Mutations in a nanobody directed at a DUF4279 domain-containing protein

The target was a DUF4279 domain-containing protein, represented by this sequence: MNKTKVKVEFVIVGDEFNPGLVTEKLQINPNEYWVKGDDIKGRNIKRKDSCWIIGTEYEESSDINNQIIKVLNKIQDKKSNLCELGEYFNLEYILLIIINIEENEKPAIYFENEVIQFMNDIKGKIDIDLYIF

The starting binder was a nanobody (VHH) of 123 residues: EVQLVESGGGVVQPGGSLRLSCAASGFTLSDYDMYWYRQAAGIERELIAAILSNGDTKYVDSVKGRFTISRDNSENTMYLQMNSLRAEDTGLYYCARKDPRARLVKGLDGIIWGQGTLVTVSS

Computed backbone of the complex, before any changes:
Amino acid sequence: MNKTKVKVEFVIVGDEFNPGLVTEKLQINPNEYWVKGDDIKGRNIKRKDSCWIIGTEYEESSDINNQIIKVLNKIQDKKSNLCELGEYFNLEYILLIIINIEENEKPAIYFENEVIQFMNDIKGKIDIDLYIF
Amino acid sequence: EVQLVESGGGVVQPGGSLRLSCAASGFTLSDYDMYWYRQAAGIERELIAAILSNGDTKYVDSVKGRFTISRDNSENTMYLQMNSLRAEDTGLYYCARKDPRARLVKGLDGIIWGQGTLVTVSS
């Protein structure tokens, strides 16, 4: 009965990189990707950078770490590959946490040392986008 | 050009109803999470309702049971049906498209606002 939902994504962004190379190097299929210059659906403009994304769906949650761990488990043994790709292609890494709070049911929001250390080692950012309904 | 245009605001007595429209152009509305905000004089804009791209709807407590968000994909338009209006509902109503990734990913549009439509609830 917890209506609050959390979605967590790991986002790789760069100017001009081939997302297929990221897929191949990490051995992880992305949930979503695009290449700079791709058409944006329904618009007369094009993507201004390239992107590679994995993540969860929106899930009922009382603790953001339940979703963080699902994403982190996929990439935690890929740290050296991520560092190499980031250096070569000048990539940015973002752990994006989207929280839709309902019924004043606030989830636990905190970061374990393992998460902090991993994101620091790859020079990544953590971002929280919070919606209160 | 990406645009949101609100309409349907007006003057109504307490207990009355209004239906707001948000017409979208330059993008497919159902591909994005869409939002209604309102702003009373001298106060920050506040979120009141959302319709997510998957069709799920969400409401803040102050409007639950009185307001209904919907969309018509063939008209590329989102709606806010407002019933049982109260003086506290007076304000400028905005629709918005927000992409949570845009703050971090260069080249994504962050938040797109309409110009707003005024709702006045008074005797």
């Amino acid at each position: 009965m917890n209506k609050t939902k959390v979605k967590v994504e790991f986002v790789i962004v760069g100017d001009e990189f081939n997302p297929g190379l990221v897929t191949e190097k990490l051995q992880i299929n992305p949930n979503e990707y695009w290449v700079k210059g791709d058409d944006i659906k329904g618009r007369n403009i094009k993507r201004k950078d390239s992107c590679w994304i994995i993540g969860t769906e929106y899930e009922e949650s009382s603790d953001i770490n339940n979703q963080i761990i699902k994403v982190l488990n996929k990439i935690q043994d890929k740290k050296s590959n991520l560092c190499e790709l980031g250096e070569y292609f000048n990539l940015e890494y973002i752990l994006l946490i989207i929280i839709n709070i309902e019924e004043n049911e606030k989830p636990a929001i905190y970061f374990e040392n393992e998460v902090i250390q991993f994101m620091n080692d790859i020079k990544g950012k953590i971002d929280i986008d919070l919606y209160i309904f | 050009e990406v645009q949101l245009v609100e309409s349907g605001g007006g003057v109504v007595q307490p207990g009355g109803s209004l239906r707001l429209s948000c017409a979208a152009s330059g993008f497919t509305l159902s591909d994005y999470d869409m939002y209604w905000y309102r702003q009373a004089a001298g106060i920050e804009r506040e979120l009141i309702a959302a319709i997510l791209s998957n069709g799920d709807t969400k409401y803040v407590d102050s409007v639950k049971g009185r307001f209904t968000i919907s969309r018509d994909n063939s008209e590329n338009t989102m709606y806010l049906q407002m019933n049982s209006l109260r003086a506290e509902d007076t304000g400028l109503y905005y629709c918005a498209r927000k992409d949570p990734r845009a703050r971090l990913v260069k080249g994504l549009d962050g938040i797109i606002w309409g110009q707003g439509t005024l709702v006045t609830v008074s005797s």

The site comprised target strands bearing hydrophobic residues (V13, I94, L96, I98, Y131) and acidic ones (E9, E32, D127, D129), together with flanking loops that included K41, R43, E102 and the terminal F133. The binder met the strands mainly through CDR3, while its CDR2 and framework lay around target F133. Numbering is sequential along each chain and follows no antibody scheme.

All structures and outcomes reported here were computed, and none was verified by experiment. Each round introduced a mutation into the best design so far, termed the template.

In round 1, the R101F variant's predicted affinity for the target decreased. In the template, R101 of CDR3 formed salt bridges with target E9 and E32 and rested against I53. The variant could not be placed reliably on the target, so its contacts were unknown. A phenyl ring cannot reproduce arginine's polar interactions with carboxylates, which probably accounted for the loss. The template was kept.

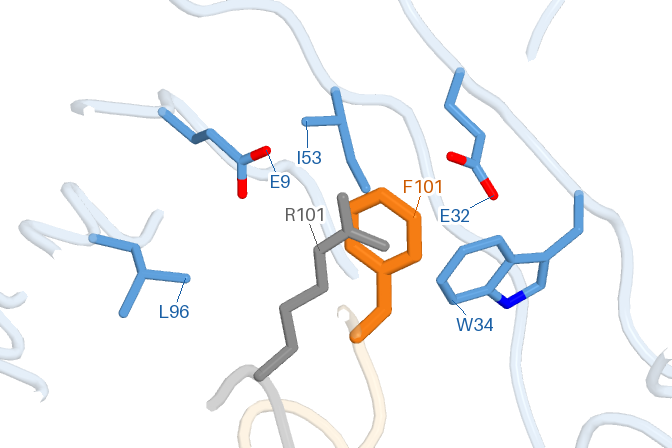
R101F is shown near target E9, E32 and I53, with the old side chain in gray, the new one in orange and target residues in blue. Only one of the repeated predictions is pictured each time, with dashes for its possible hydrogen bonds; the text follows the consensus of the predictions, so the two can differ.

Following V105L in round 2, modelled binding was enhanced. Valine at this CDR3 position had contacted only target V13, whereas leucine also reached W34 and D49, and the neighbouring binder residue L104 gained contact with target V11. The extra carbon appeared to let the loop cover more of this largely hydrophobic surface. The variant became the template.

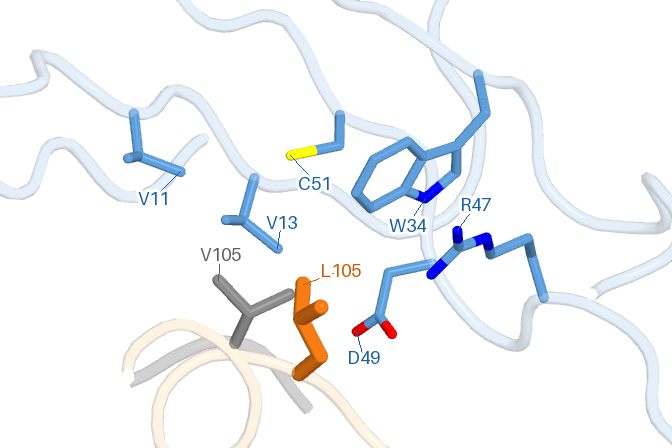
V105L is shown with target V11, V13, W34 and D49.

Adding A50Y in round 3 was predicted to make binding weaker. A50, in CDR2, lay against target F133, as did binder L47, K58 and V60. No dependable arrangement emerged for the tyrosine variant, but a large ring may have crowded a space where a methyl group fitted. The mutation was dropped.

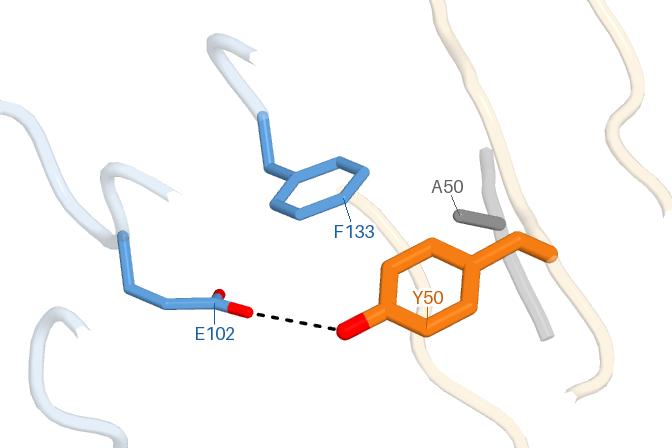
A50Y is shown beside target E102 and F133.

In round 4, the computed effect of R103Y, judged against the template, was a large reduction in binding. R103 of CDR3 had formed a salt bridge with target D127. The variant's position on the target was uncertain, although losing that charge pairing was a plausible cause. Arginine was retained.

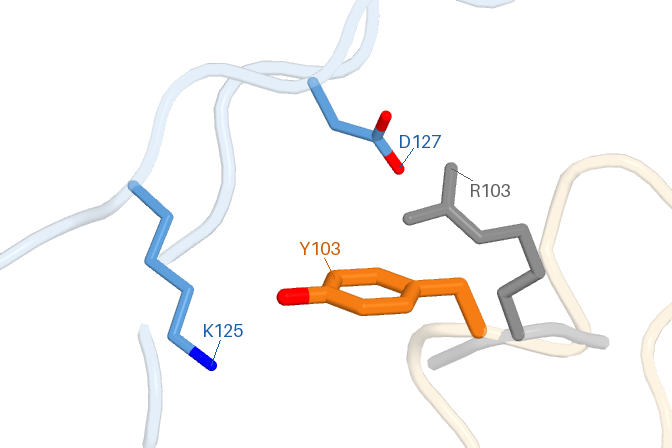
R103Y is shown with target K125 and D127.

In round 5, the D31L variant's predicted affinity increased. D31, in CDR1, had both packed against target K41 and formed a salt bridge with it, and leucine kept only the packing. Binder T28 gained contact with target G42, including a hydrogen bond to its backbone, while binder D61 came near the like-charged target E103. Nonpolar contact with the lysine and a closer fit to the target loop may have outweighed the electrostatic costs. D31L was carried forward.

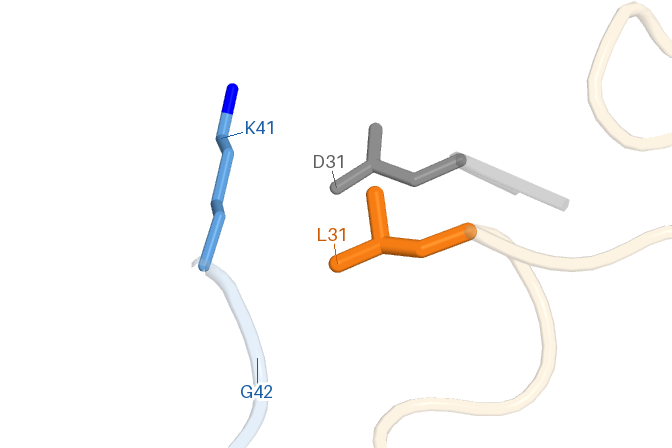
D31L is shown next to target K41 and G42.

Following P100K in round 6, predicted binding was greatly reduced. P100 of CDR3 had sat against target I98 and D129, and the lysine variant yielded no trustworthy complex. Despite the nearby acid, a long, flexible, charged side chain may have been poorly accommodated beside the hydrophobic I98. The template was unchanged.

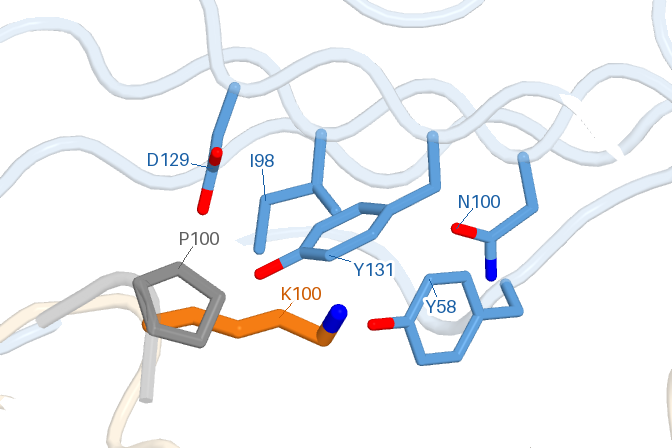
P100K is shown among target I98, D129 and Y131.

Adding K98W in round 7 was expected to make binding much weaker. K98, in CDR3, had lain against target Y131. Tryptophan can pair well with tyrosine in principle, but no clear binding geometry was obtained. Its rigid ring system possibly did not fit where the slender lysine had, and the mutation was discarded.

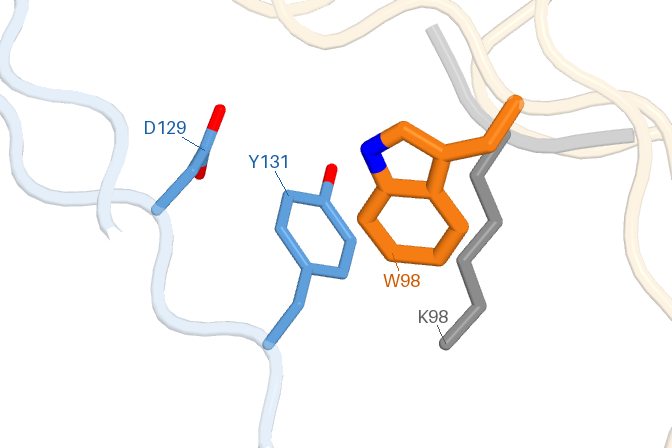
K98W is shown with target D129 and Y131.

In round 8, the modelled effect of L52I on binding was about neutral. L52 of CDR2 only grazed target N100, and isoleucine made no consistent contact. The interactions of binder T28 with target G42 also disappeared, without evident cost. Position 52 thus seemed peripheral, and the template stayed as it was.

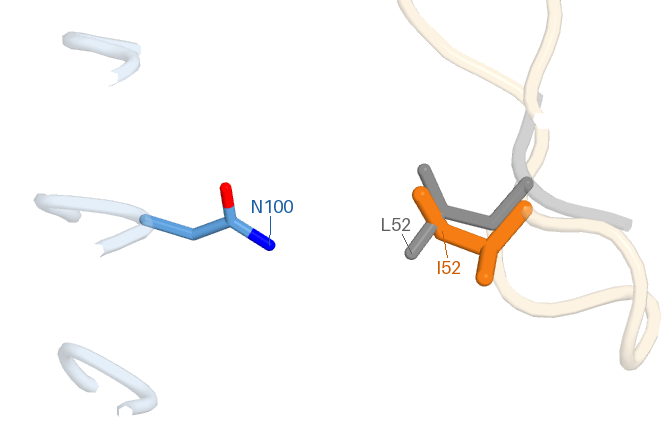
L52I is shown near target N100.

In round 9, the P100H variant's predicted affinity was roughly maintained. Like proline, histidine contacted target I98, and it also met Y131 and hydrogen bonded to D129. Elsewhere, binder D56 gained a salt bridge with target K5, while binder T28 lost its hold on target G42. These changes may have offset each other. The result suggested that the penalty for P100K arose from lysine itself more than from removing proline. P100H was not adopted.

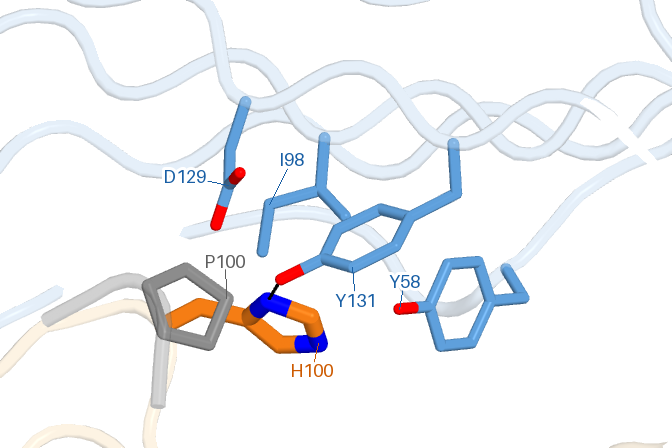
P100H is shown among target I98, D129 and Y131.

Following D56L in round 10, computed binding was essentially unaltered. D56, in CDR2, had only marginal contact with target K5 in the template, and leucine found no stable partner. Binder R103 gained a salt bridge with target D129, but no net benefit followed. Position 56 probably lay at the rim of the interface, and aspartate was kept.

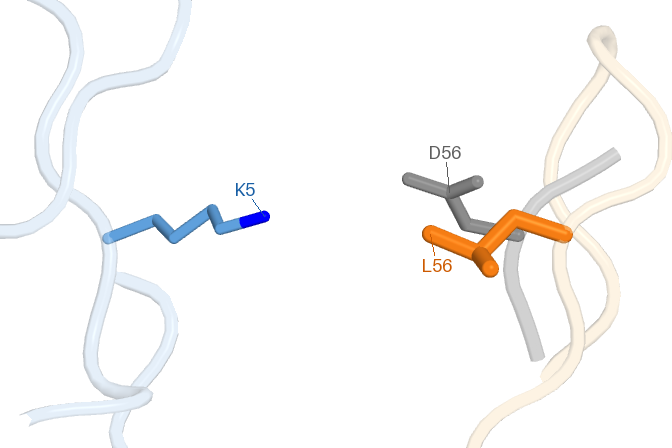
D56L is shown near target K5.

Adding Y32D in round 11 was predicted to make binding much tighter. Y32 of CDR1 had merely brushed target I40 and R43, whereas aspartate formed a salt bridge with R43. Binder D99 also paired with that arginine, and binder L47 and K58 gained contact with target Y131 and N100, respectively. Replacing a loosely engaged ring with a small acid apparently gave the target arginine a complementary setting. The variant became the template.

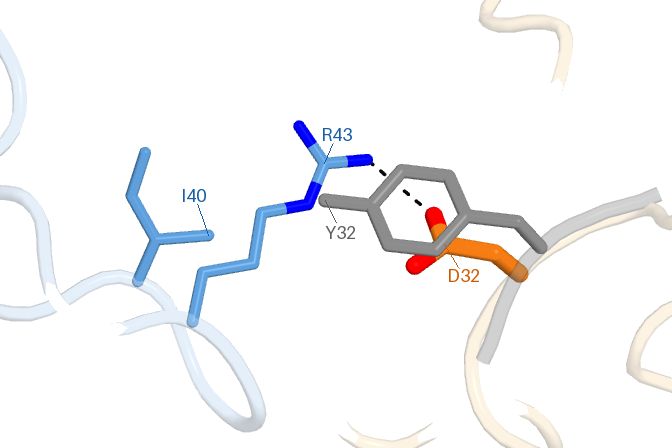
Y32D is shown with target I40 and R43.

In round 12, the computed effect of R101V was a large reduction in binding. The salt bridges to target E9 and E32 were lost, and valine only skimmed E9, W34, I53 and L96. Binder K58 and L104 lost contact with target N100 and L96, respectively, although binder L108 gained contact with target I40. Valine presumably lacked both the reach and the polar group needed for the glutamates. The mutation was rejected.

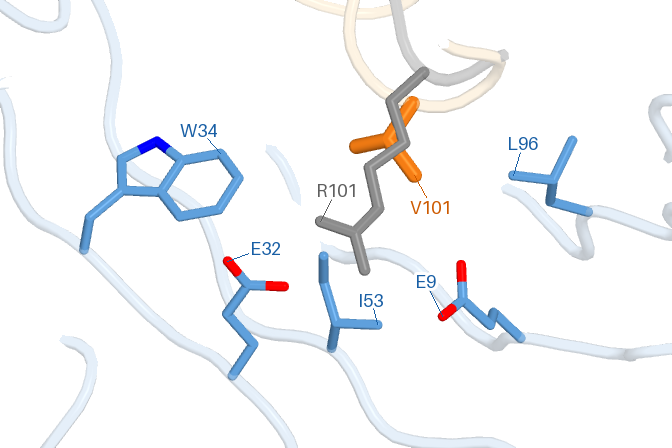
R101V is shown with target E9, E32, W34, I53 and L96.

In round 13, the R101K variant's predicted affinity decreased sharply. Lysine preserved the charge that had paired with target E9 and E32, yet the variant had no well-defined placement. Together with R101F and R101V, this implied that the site depended on arginine's length and its broad, hydrogen-bonding guanidinium group. R101 remained in the template.

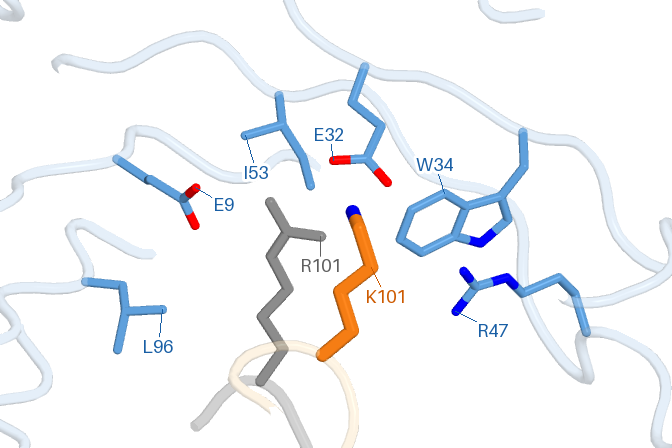
The R101K variant is laid onto the earlier design's pose, near target E9, E32 and I53.

Following L104K in round 14, modelled binding was greatly reduced. L104 of CDR3 had nestled against target V11, I94 and L96, of which lysine retained only I94. Binder L47 also lost its packing with target Y131, as did binder K58 with target N100 and E102. A charge on this hydrophobic patch was probably costly and may have shifted the binder. Leucine was kept.

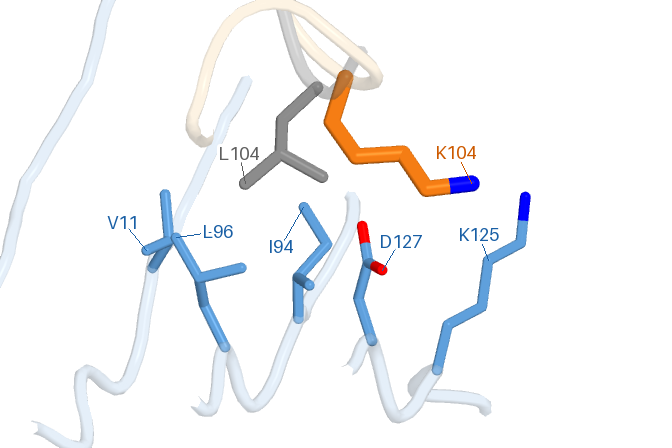
L104K is shown with target V11, I94, L96 and D127.

Adding R97E in round 15 was expected to make binding weaker. R97, at the base of CDR3, had been close to the like-charged target R43, and glutamate turned that apparent repulsion into a salt bridge. Binder K98 also paired with target D129. However, binder D99 lost its bridge to target R43, and binder L104 lost contact with target L96. The new acid may have displaced an existing partner of the arginine and disturbed CDR3. The mutation was not retained.

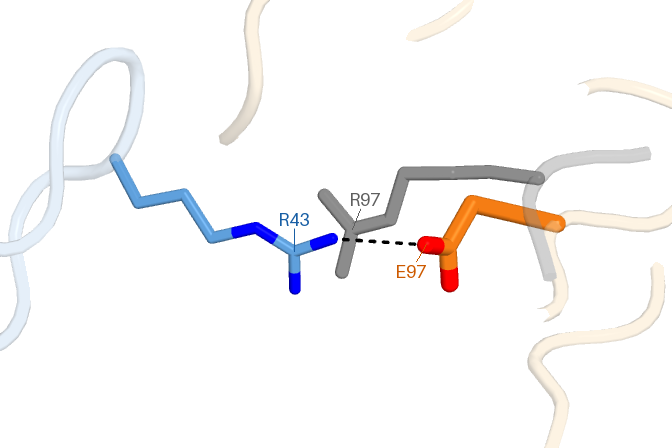
R97E is shown beside target R43.

The best design overall was D31L/Y32D/V105L. It was predicted to bind far better than the starting nanobody, with moderate confidence in the modelled interface. Its sequence was: EVQLVESGGGVVQPGGSLRLSCAASGFTLSLDDMYWYRQAAGIERELIAAILSNGDTKYVDSVKGRFTISRDNSENTMYLQMNSLRAEDTGLYYCARKDPRARLLKGLDGIIWGQGTLVTVSS

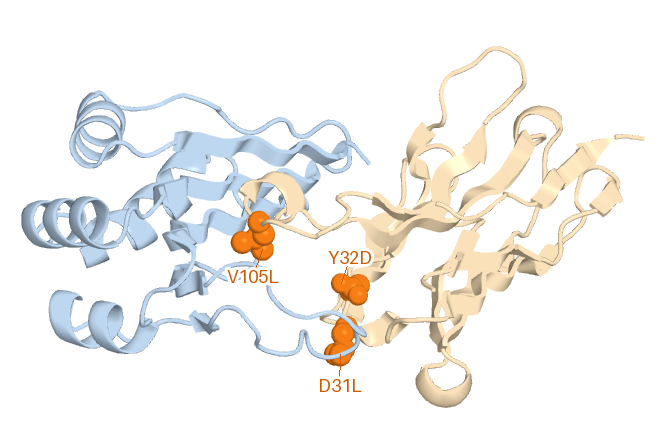
The final complex is shown with the target in pale blue, the binder in pale orange and the side chains of D31L/Y32D/V105L as orange spheres.

Overall, the predictions favored a binder whose CDR3 matched both the acidic and the hydrophobic parts of the target strands. This meant arginine at 101 for target E9 and E32, arginine at 103 for target D127, leucine at 104 for target V11, I94 and L96, and leucine at 105 for target V13 and W34. In CDR1, they favored leucine at 31 against target K41 and especially aspartate at 32, which shared target R43 with binder D99. Binder position 100 accepted proline or histidine, and the mutations tried at 52 and 56 mattered little. The predictions disfavored bulky aromatics at binder positions 50 and 98, tyrosine at 103, lysine at 100 or 104, a further acid at 97, and every replacement tried for R101, even one that kept its charge.